The target is the bleomycin resistance protein of Pseudomonas.

Target sequence: MFKLNALVPELIVSDLQHSLYFYCDVLGFRVEYDRPEDQFAFLSFGNSQIMLEQDWHDDSPWRVGPLEPPYGRGINLSIECLDAQALVCALEKAGWPVRRPVEEHWYRSNDRQFGQRNFLVLDPDGYLLRFAEEIGMK

Starting nanobody, numbered sequentially along the chain: EVQLVESGGGQVETGGSLRLSCQASGSTSNIILMAWFRQRPGKEREFVATIITVPGITTYGSSVKGRFTISRDNAKSTVYLQMNSLKPEDTAVYYCYALGVWGFSWGQGTQVTVSS

Here is the predicted structure of the unmutated complex.
């Protein structure tokens, strides 16, 4: 049994199979479980977890109002990865351009700095993803 | 930025066919995917079909699968929606959508009316 994170975002998607192609086939996310009858999938990538559910267009407590692409305006998901450049290469091989290439950044945390290589990519519905590879402390 | 112009809408009888076109112009090299959505009377926009620009992978909404086909002419930056076996419930304004690396675009919409 996998361990459920304390926070797991659920993304409403326009087409679950298209999203599964992007997350699983291109980026290597794993389907932990699904409910095909609900057009729902629970995904993991390392320790990160997200849920995907296809928009039913009904009156649901999950929907705050009408949805219009791009989805997720004003949010971005930071997802830890082991090799940011390998993910960019996988995206390029699939013909999926990135929003921002891998860049190295150092961020202050109290009296130390931590480093990341990160890049930005949009998923099929326009959800903004930041894949972050930690590269150390100094 | 990308501008999208739809064409090919009109009135057709149940069981008929129509072909919609969407011409993209502007910064078309940054497009990730193009898609068709539709808005039926009194409903919100819903997904119809999408095509990833490379390698041309297509997906379809369940209500249109097997009846509609999305295709792309990369040289002309044009996406098509071939609609066959049309039903009255396909009556809607059809919108072209493009998701690019720096933003998105919607077309103006084209009306499709399927009469019984």
């Amino acid at each position: 049994m996998f361990k459920l994170n304390a926070l797991v975002p659920e993304l409403i998607v326009s087409d679950l199979q298209h999203s599964l192609y992007f997350y699983c086939d291109v980026l290597g996310f794993r389907v932990e479980y699904d409910r095909p009858e609900d057009q729902f999938a629970f995904l993991s990538f390392g320790n990160s977890q997200i849920m995907l559910e296809q928009d039913w267009h009904d009156d649901s407590p999950w929907r705050v109002g009408p949805l219009e692409p791009p989805y997720g305006r004003g949010i971005n998901l930071s997802i830890e990865c082991l090799d940011a450049q390998a993910l960019v290469c996988a995206l390029e091989k699939a013909g999926w351009p990135v929003r921002r290439p891998v860049e190295e950044h150092w961020y202050r945390s109290n009296d130390r700095q931590f480093g990341q290589r990160n890049f930005l990519v949009l998923d099929p519905d326009g959800y903004l993803l930041r894949f972050a590879e930690e590269i150390g402390m100094k | 930025e990308v501008q999208l112009v739809e064409s090919g809408g009109g009135q057709v009888e149940t069981g008929g066919s129509l072909r919609l076109s969407c011409q993209a112009s502007g910064s078309t090299s940054n497009i990730i995917l193009m898609a068709w959505f539709r808005q039926r009377p009194g409903k919100e926009r819903e997904f119809v079909a999408t095509i990833i620009t490379v390698p041309g992978i297509t997906t379809y909404g369940s209500s249109v699968k097997g009846r509609f086909t999305i295709s792309r002419d990369n040289a002309k930056s044009t996406v098509y929606l071939q609609m066959n076996s049309l039903k009255p419930e396909d009556t809607a304004v059809y919108y072209c959508y493009a998701l690019g690396v720096w933003g998105f675009s919607w077309g103006q919409g084209t009306q499709v009316t399927v009469s019984s």

All structures and binding effects described here are inferred by computation rather than observed in experiments.

## Step 1: Positions 52 and 97

I52->S + Y97->Q is predicted to diminish binding greatly, so the starting sequence remains the working design. The binder's I52, in CDR2, rests against target H18, Y21 and W96, while its Y97, in CDR3, lies on target P69. The variant cannot be placed reliably on the target. Both substitutions put more polar side chains against rings, which may be costly, but their effects cannot be separated.

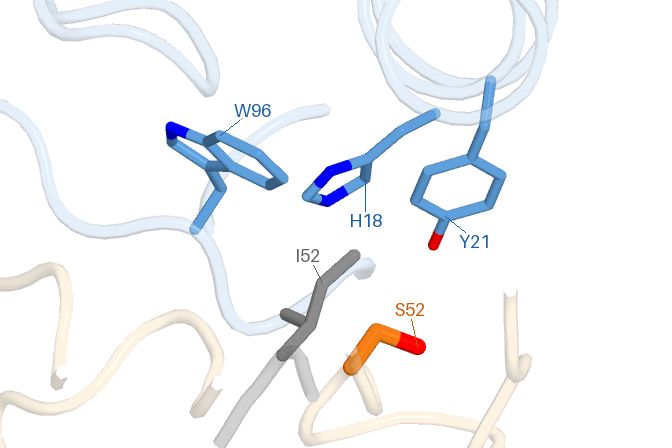
I52->S near target H18, Y21 and W96, with the old side chain in gray, the new one in orange and target residues in blue. These views use one predicted model apiece and draw its polar contacts as dashes; the text counts only contacts that most of the models share.

## Step 2: Positions 52 and 99

I52->V + L99->Y comes out behind in the prediction and is dropped. Valine shortens the binder's side chain at 52 by one carbon. Tyrosine replaces a CDR3 leucine that sits against target P124 and G126, where a rigid ring may be hard to accommodate. With no dependable model of the complex, neither substitution can be singled out.

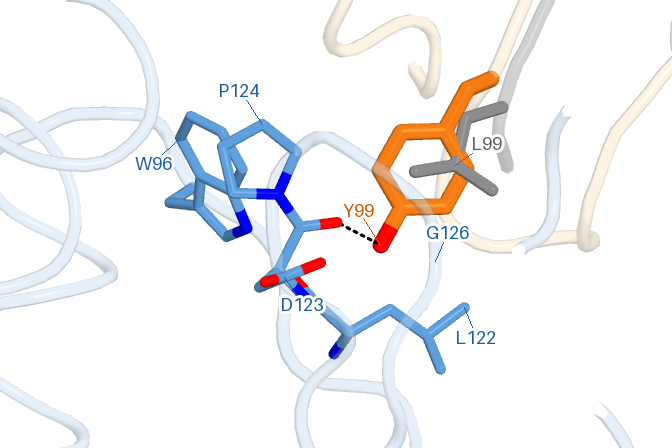
L99->Y beside target W96, L122, D123, P124 and G126.

## Step 3: Position 99

L99->F alone is a poorer predicted binder and is not kept. The leucine's fit against target P124 and G126 gives way to an uncertain binding mode. Since phenylalanine is also hydrophobic, the likely problem is shape: a glycine exposes the target's backbone, which may leave little room for a broad ring.

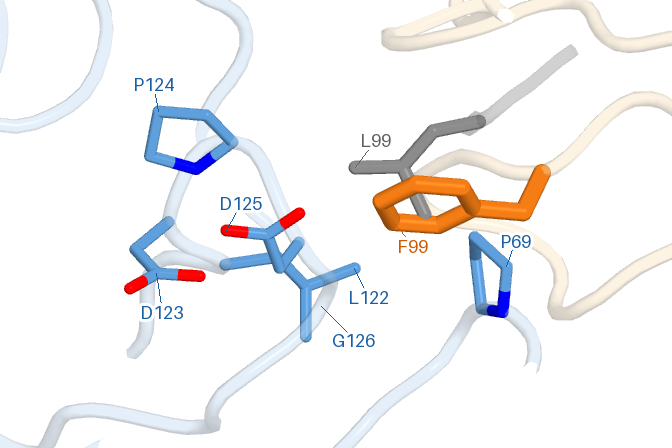
L99->F with target P69 and L122 through G126.

## Step 4: Positions 101 and 104

V101->A + F104->W leaves predicted binding about the same, and the working design stands. In CDR3, V101 touches target P97 and V98 and forms a backbone hydrogen bond to target R99. Alanine keeps only the P97 contact, although binder W102 now makes a backbone bond to R99. Tryptophan at 104 covers target P70 as phenylalanine does. Elsewhere, binder F47 loses target D15 and binder I52 loses target Y21. The two substitutions could be individually neutral or could offset each other.

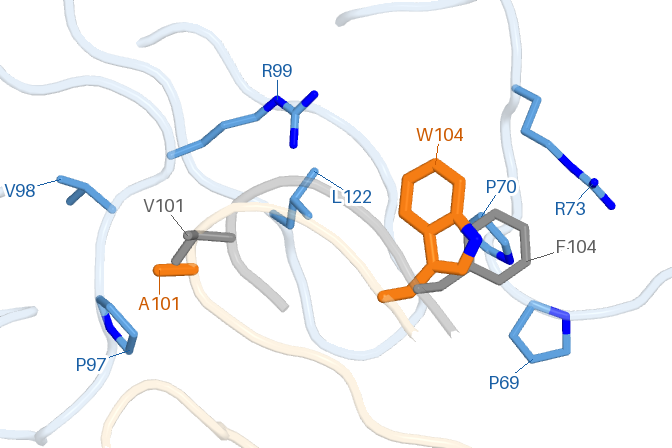
V101->A + F104->W among target P69, P70, R73, P97, V98, R99 and L122.

## Step 5: Positions 55 and 57

P55->K + I57->L is predicted to boost binding and becomes the working design. In CDR2, proline only grazes target Y21 and A94, whereas the longer lysine lies against A94 and hydrogen-bonds to the backbone of target K93. Leucine preserves the isoleucine's contact with Y21. Binder E44 also gains a hydrogen bond to target H57, while binder L99 loses target P124. The lysine's reach is a plausible source of the gain, though the pair is tested together.

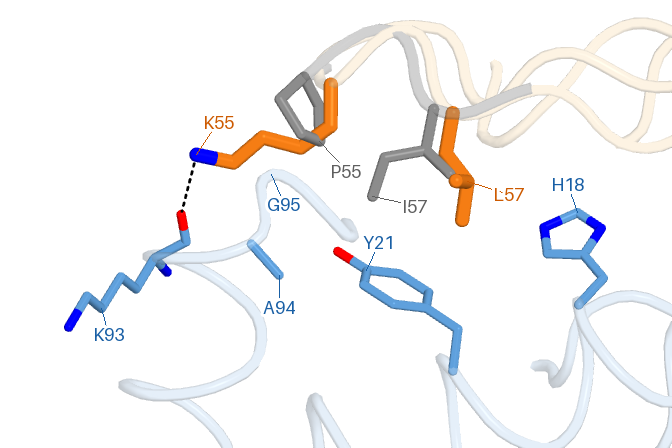
P55->K + I57->L near target H18, Y21, K93, A94 and G95.

## Step 6: Positions 30 and 101

N30->A + V101->F brings a large predicted loss and is discarded. The binder's N30, in CDR1, has no persistent contact, while V101 touches target P97 and bonds through its backbone to target R99. The variant has no well-defined placement. A bulky ring could hold the two backbones apart, although an effect of alanine on CDR1 shape is also possible.

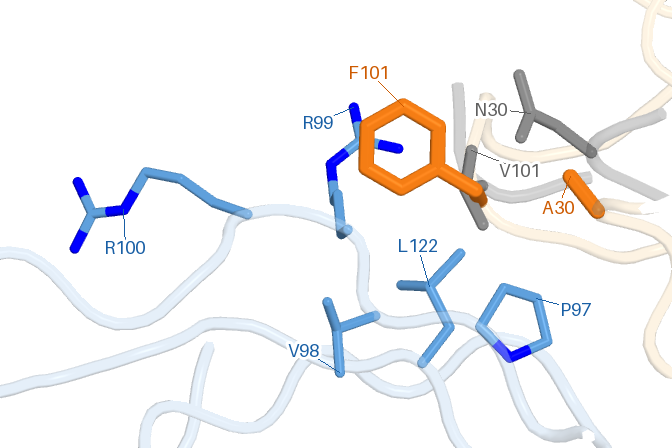
N30->A + V101->F, with target P97, V98, R99, R100 and L122 drawn.

## Step 7: Positions 100 and 104

G100->N + F104->K falls far behind in the prediction and is set aside. The binder's G100 only brushes target L122, and F104 lies on target P70. No trustworthy complex emerges. Lysine removes a ring suited to proline and brings positive charge near target R73, while replacing glycine may restrict the bend of CDR3. Either could contribute.

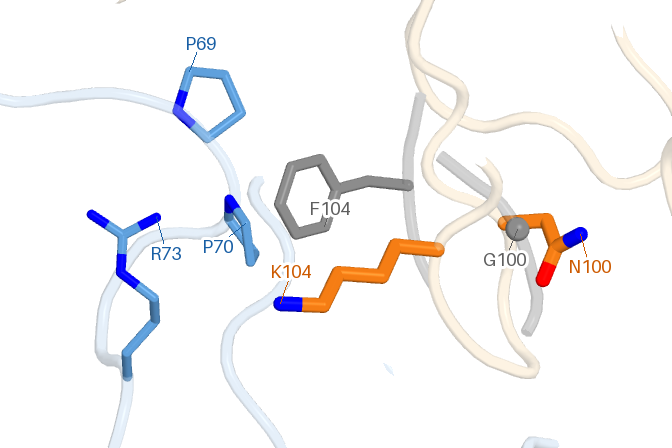
G100->N + F104->K, shown with target P69, P70 and R73.

## Step 8: Positions 32 and 99

I32->V + L99->Y is expected to be a much weaker binder and is not retained. In CDR1, I32 spans target W96, P97 and L122, while binder L99 meets target G126. The model cannot settle on a binding mode. A ring at 99 is again a suspect, and the shorter valine may also cover the nonpolar patch less fully.

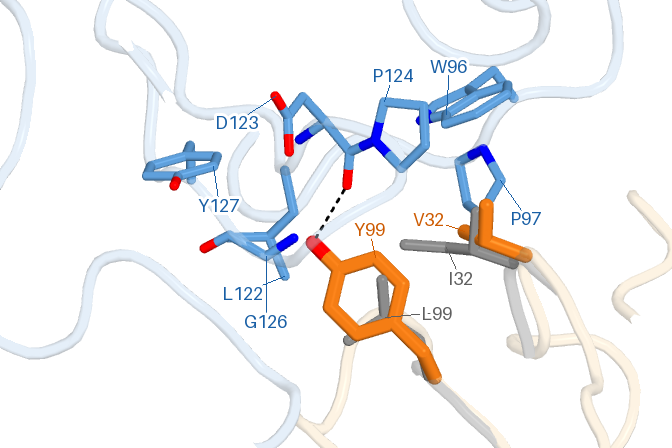
I32->V + L99->Y amid target W96, P97, L122, D123, P124, G126 and Y127.

## Step 9: Position 97

Y97->V makes no appreciable difference to predicted binding, and tyrosine stays. Valine gives up the contact with target P69, and nearby contacts shift: binder L99, for example, trades target G126 for P124. The tyrosine ring appears dispensable, perhaps because the framework residues F37 and W106 of the binder also cover P69.

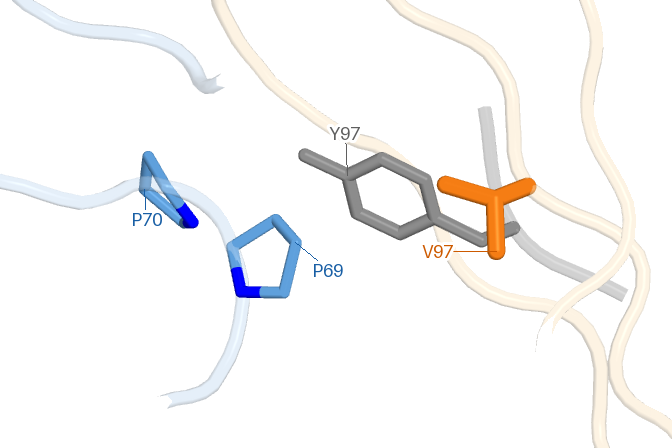
Y97->V next to target P69 and P70.

## Step 10: Positions 99 and 100

L99->R + G100->E is predicted to diminish binding sharply and is rejected. The binder's leucine against target G126 and glycine near target L122 both become long, charged residues, and the variant's placement is unreliable. Burying charges in this close-fitting region could be unfavorable, as could losing the glycine's flexibility.

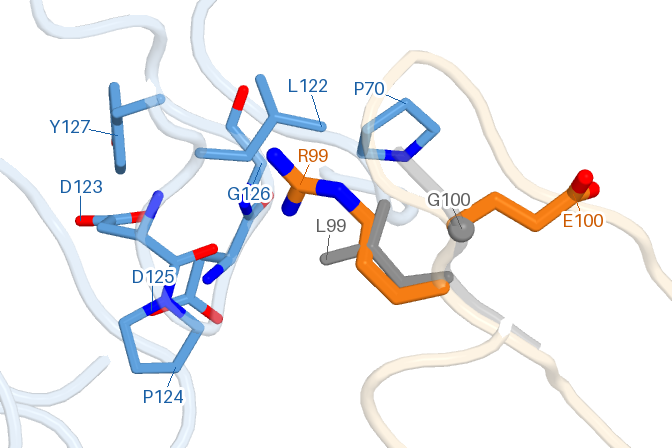
L99->R + G100->E laid onto the earlier design's pose, with target P70 and L122 through Y127.

## Step 11: Position 32

I32->S is a predicted loss, so isoleucine is kept. Serine still touches target W96 and P97 but no longer reaches L122. Binder K55 also loses its contacts with target K93 and A94, and binder E44 its hydrogen bond to target H57. New contacts, including binder L33 with target H18, apparently do not compensate. A small polar residue seems a poor filler for this hydrophobic patch.

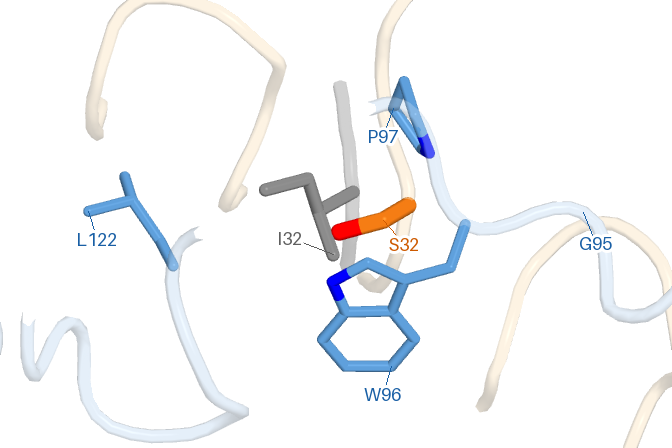
I32->S facing target G95, W96, P97 and L122.

## Step 12: Position 52

I52->V comes out far ahead in the prediction and is carried into the working design. Isoleucine touches target H18, Y21 and W96, whereas valine touches only W96, so the contacts do not explain the gain. Possibly the smaller side chain eases crowding while staying hydrophobic. The result suggests that L99->Y is responsible for the predicted loss in step 2, although the background sequence differs.

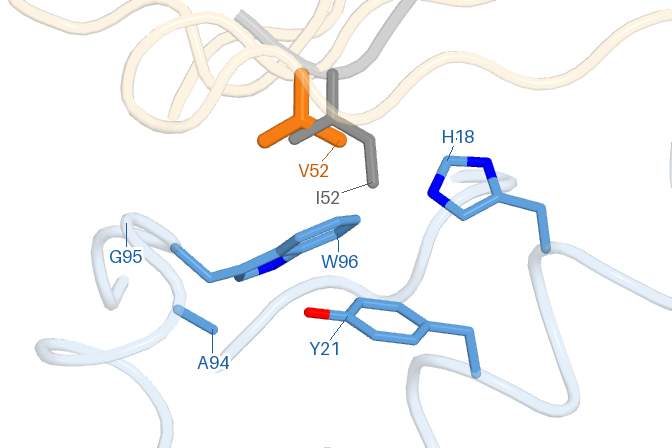
I52->V with target H18, Y21, A94, G95 and W96.

## Step 13: Positions 99 and 100

L99->I + G100->F is a far poorer predicted binder and goes no further. Isoleucine moves the side-chain branch closer to the backbone opposite target G126, and phenylalanine adds a large ring where glycine skims target L122. The complex is left unresolved. Both residues are nonpolar, so hydrophobicity alone does not seem sufficient in this part of CDR3.

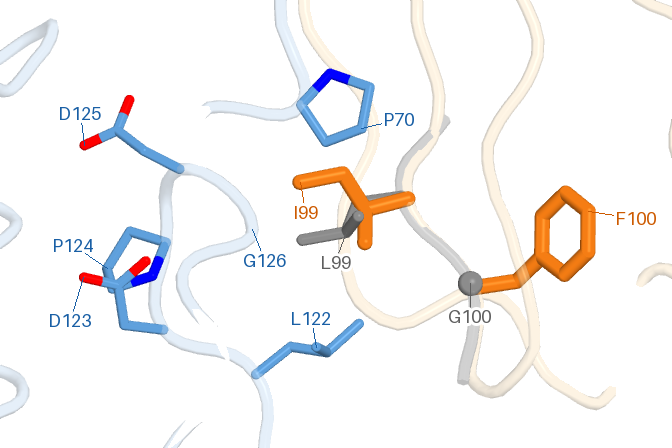
L99->I + G100->F alongside target P70 and L122 through G126.

## Step 14: Positions 59 and 97

T59->I + Y97->I is expected to be a weaker binder and is not adopted. In CDR2, T59 hydrogen-bonds to target D15 and touches target H18. Isoleucine contacts both but has no hydroxyl to offer the carboxylate. Binder I97 scarcely reaches target P69, and binder I32, L33 and V52 lose target L122, P124 and W96, respectively, despite a few new CDR3 contacts. Since valine is tolerated at 97, the missing hydrogen bond is the likelier cause, though it is not isolated.

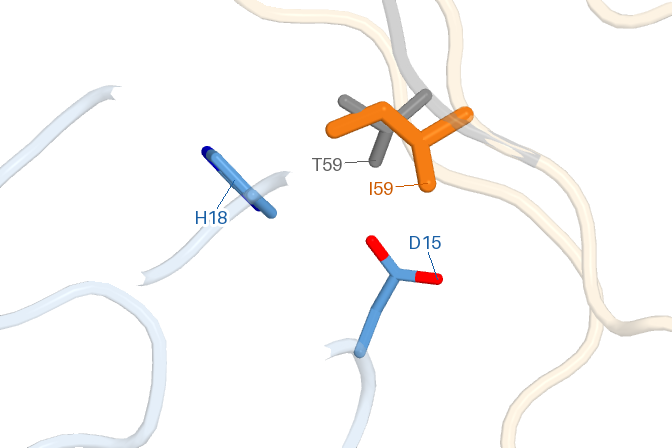
T59->I opposite target D15 and H18.

## Step 15: Positions 53 and 104

T53->I + F104->W is a better predicted binder, and both substitutions join the working design. Neither residue at CDR2 position 53 makes a lasting contact. Tryptophan at 104 keeps target P70 and extends to target R73, where its broad ring may suit the arginine. Binder W106 gains a hydrogen bond to target E68, while binder K55 loses its bond to target K93. Tryptophan offers the more visible explanation, but it is also part of the neutral pair in step 4, and I53 could act through loop shape.

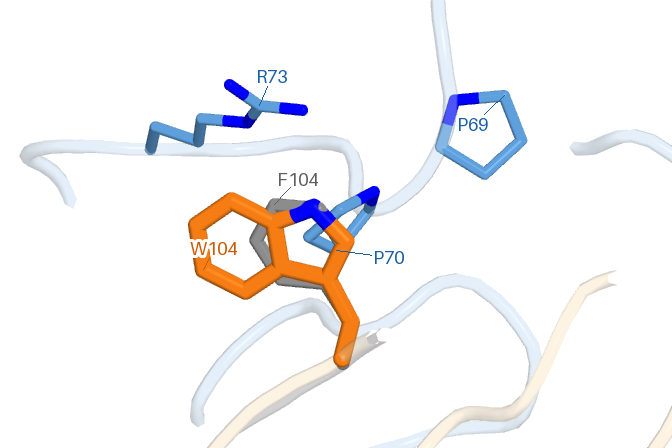
F104->W beside target P69, P70 and R73.

## Step 16: Positions 99 and 101

L99->Y + V101->Y produces a large predicted loss and is abandoned. The binder's L99 meets target G126, while V101 touches target P97 and R99 and bonds to the latter through its backbone. With two tyrosines, no convincing arrangement is found. This is consistent with limited room for rings at both sites, without showing which matters more.

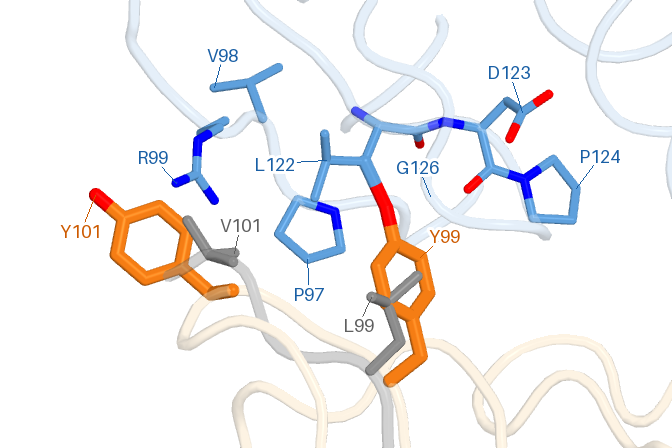
L99->Y + V101->Y among target P97, V98, R99, L122, D123, P124 and G126.

## Step 17: Position 54

V54->A leaves predicted binding essentially unchanged, and valine is retained. Either residue at this CDR2 position touches target G95. A single methyl group appears enough for this contact with the target's backbone.

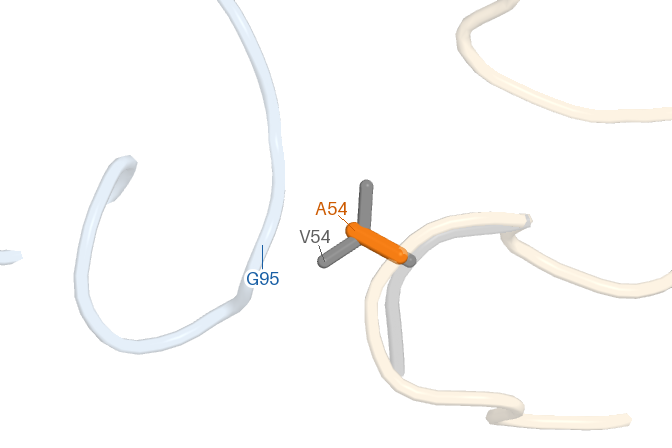
V54->A next to target G95.

## Step 18: Positions 55 and 101

K55->P + V101->A comes out far behind in the prediction and is not carried forward. The restored proline gives up target A94 and G95 and only grazes Y21. Alanine keeps target P97 and the backbone bond to target R99 but loses its other contact with that arginine. Binder T59 also loses its hydrogen bond to target D15, and binder I32 loses target L122, although a few contacts form elsewhere. Together with steps 4 and 5, this points toward lysine being valuable, but alanine may share in the loss.

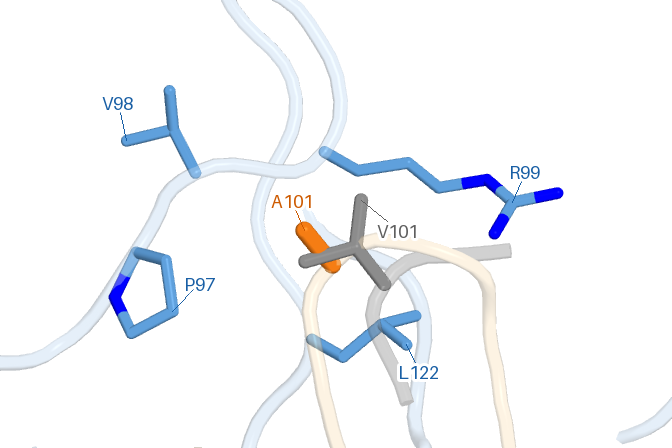
V101->A near target P97, V98, R99 and L122.

## The resulting design

The best design overall is that of step 15, carrying I52->V + T53->I + P55->K + I57->L + F104->W. It has a confidently modelled interface and is expected to be a much stronger binder than the starting nanobody.

Final sequence: EVQLVESGGGQVETGGSLRLSCQASGSTSNIILMAWFRQRPGKEREFVATIVIVKGLTTYGSSVKGRFTISRDNAKSTVYLQMNSLKPEDTAVYYCYALGVWGWSWGQGTQVTVSS

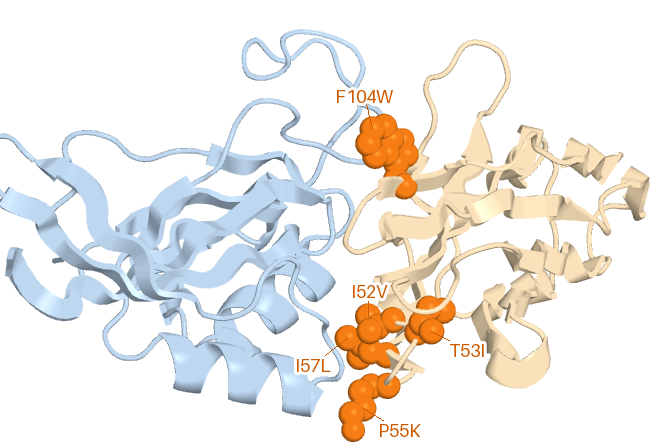
The whole final complex, with the target in pale blue, the binder in pale orange and side chains that differ from the start as orange spheres.

## What the target wants from a binder

The predictions favor closely sized aliphatic side chains at the center of the interface: binder I32 across target W96, P97 and L122, V52 against W96, L99 against G126, and V101 beside P97 with its backbone bonded to R99. Around these, they favor a hydroxyl at binder position 59 for target D15, lysine at 55 against target A94 and G95, leucine at 57 on target Y21, and tryptophan at 104 over target P70 and R73, though these preferences rest on paired substitutions.

The binder's framework also carries contacts, none tested by substitution. F37 and W106 cover target P69, while E44 and R45 form salt bridges with target R63 and E68, respectively. Binder positions 54 and 97 tolerate alanine and valine, respectively.

The predictions argue most directly against serine at binder position 32 and an aromatic ring at 99. Every variant that replaces L99 or G100, puts a ring at 101, serine at 52 or lysine at 104 is a poorer predicted binder, so these changes are best avoided, even though most are seen only in combination.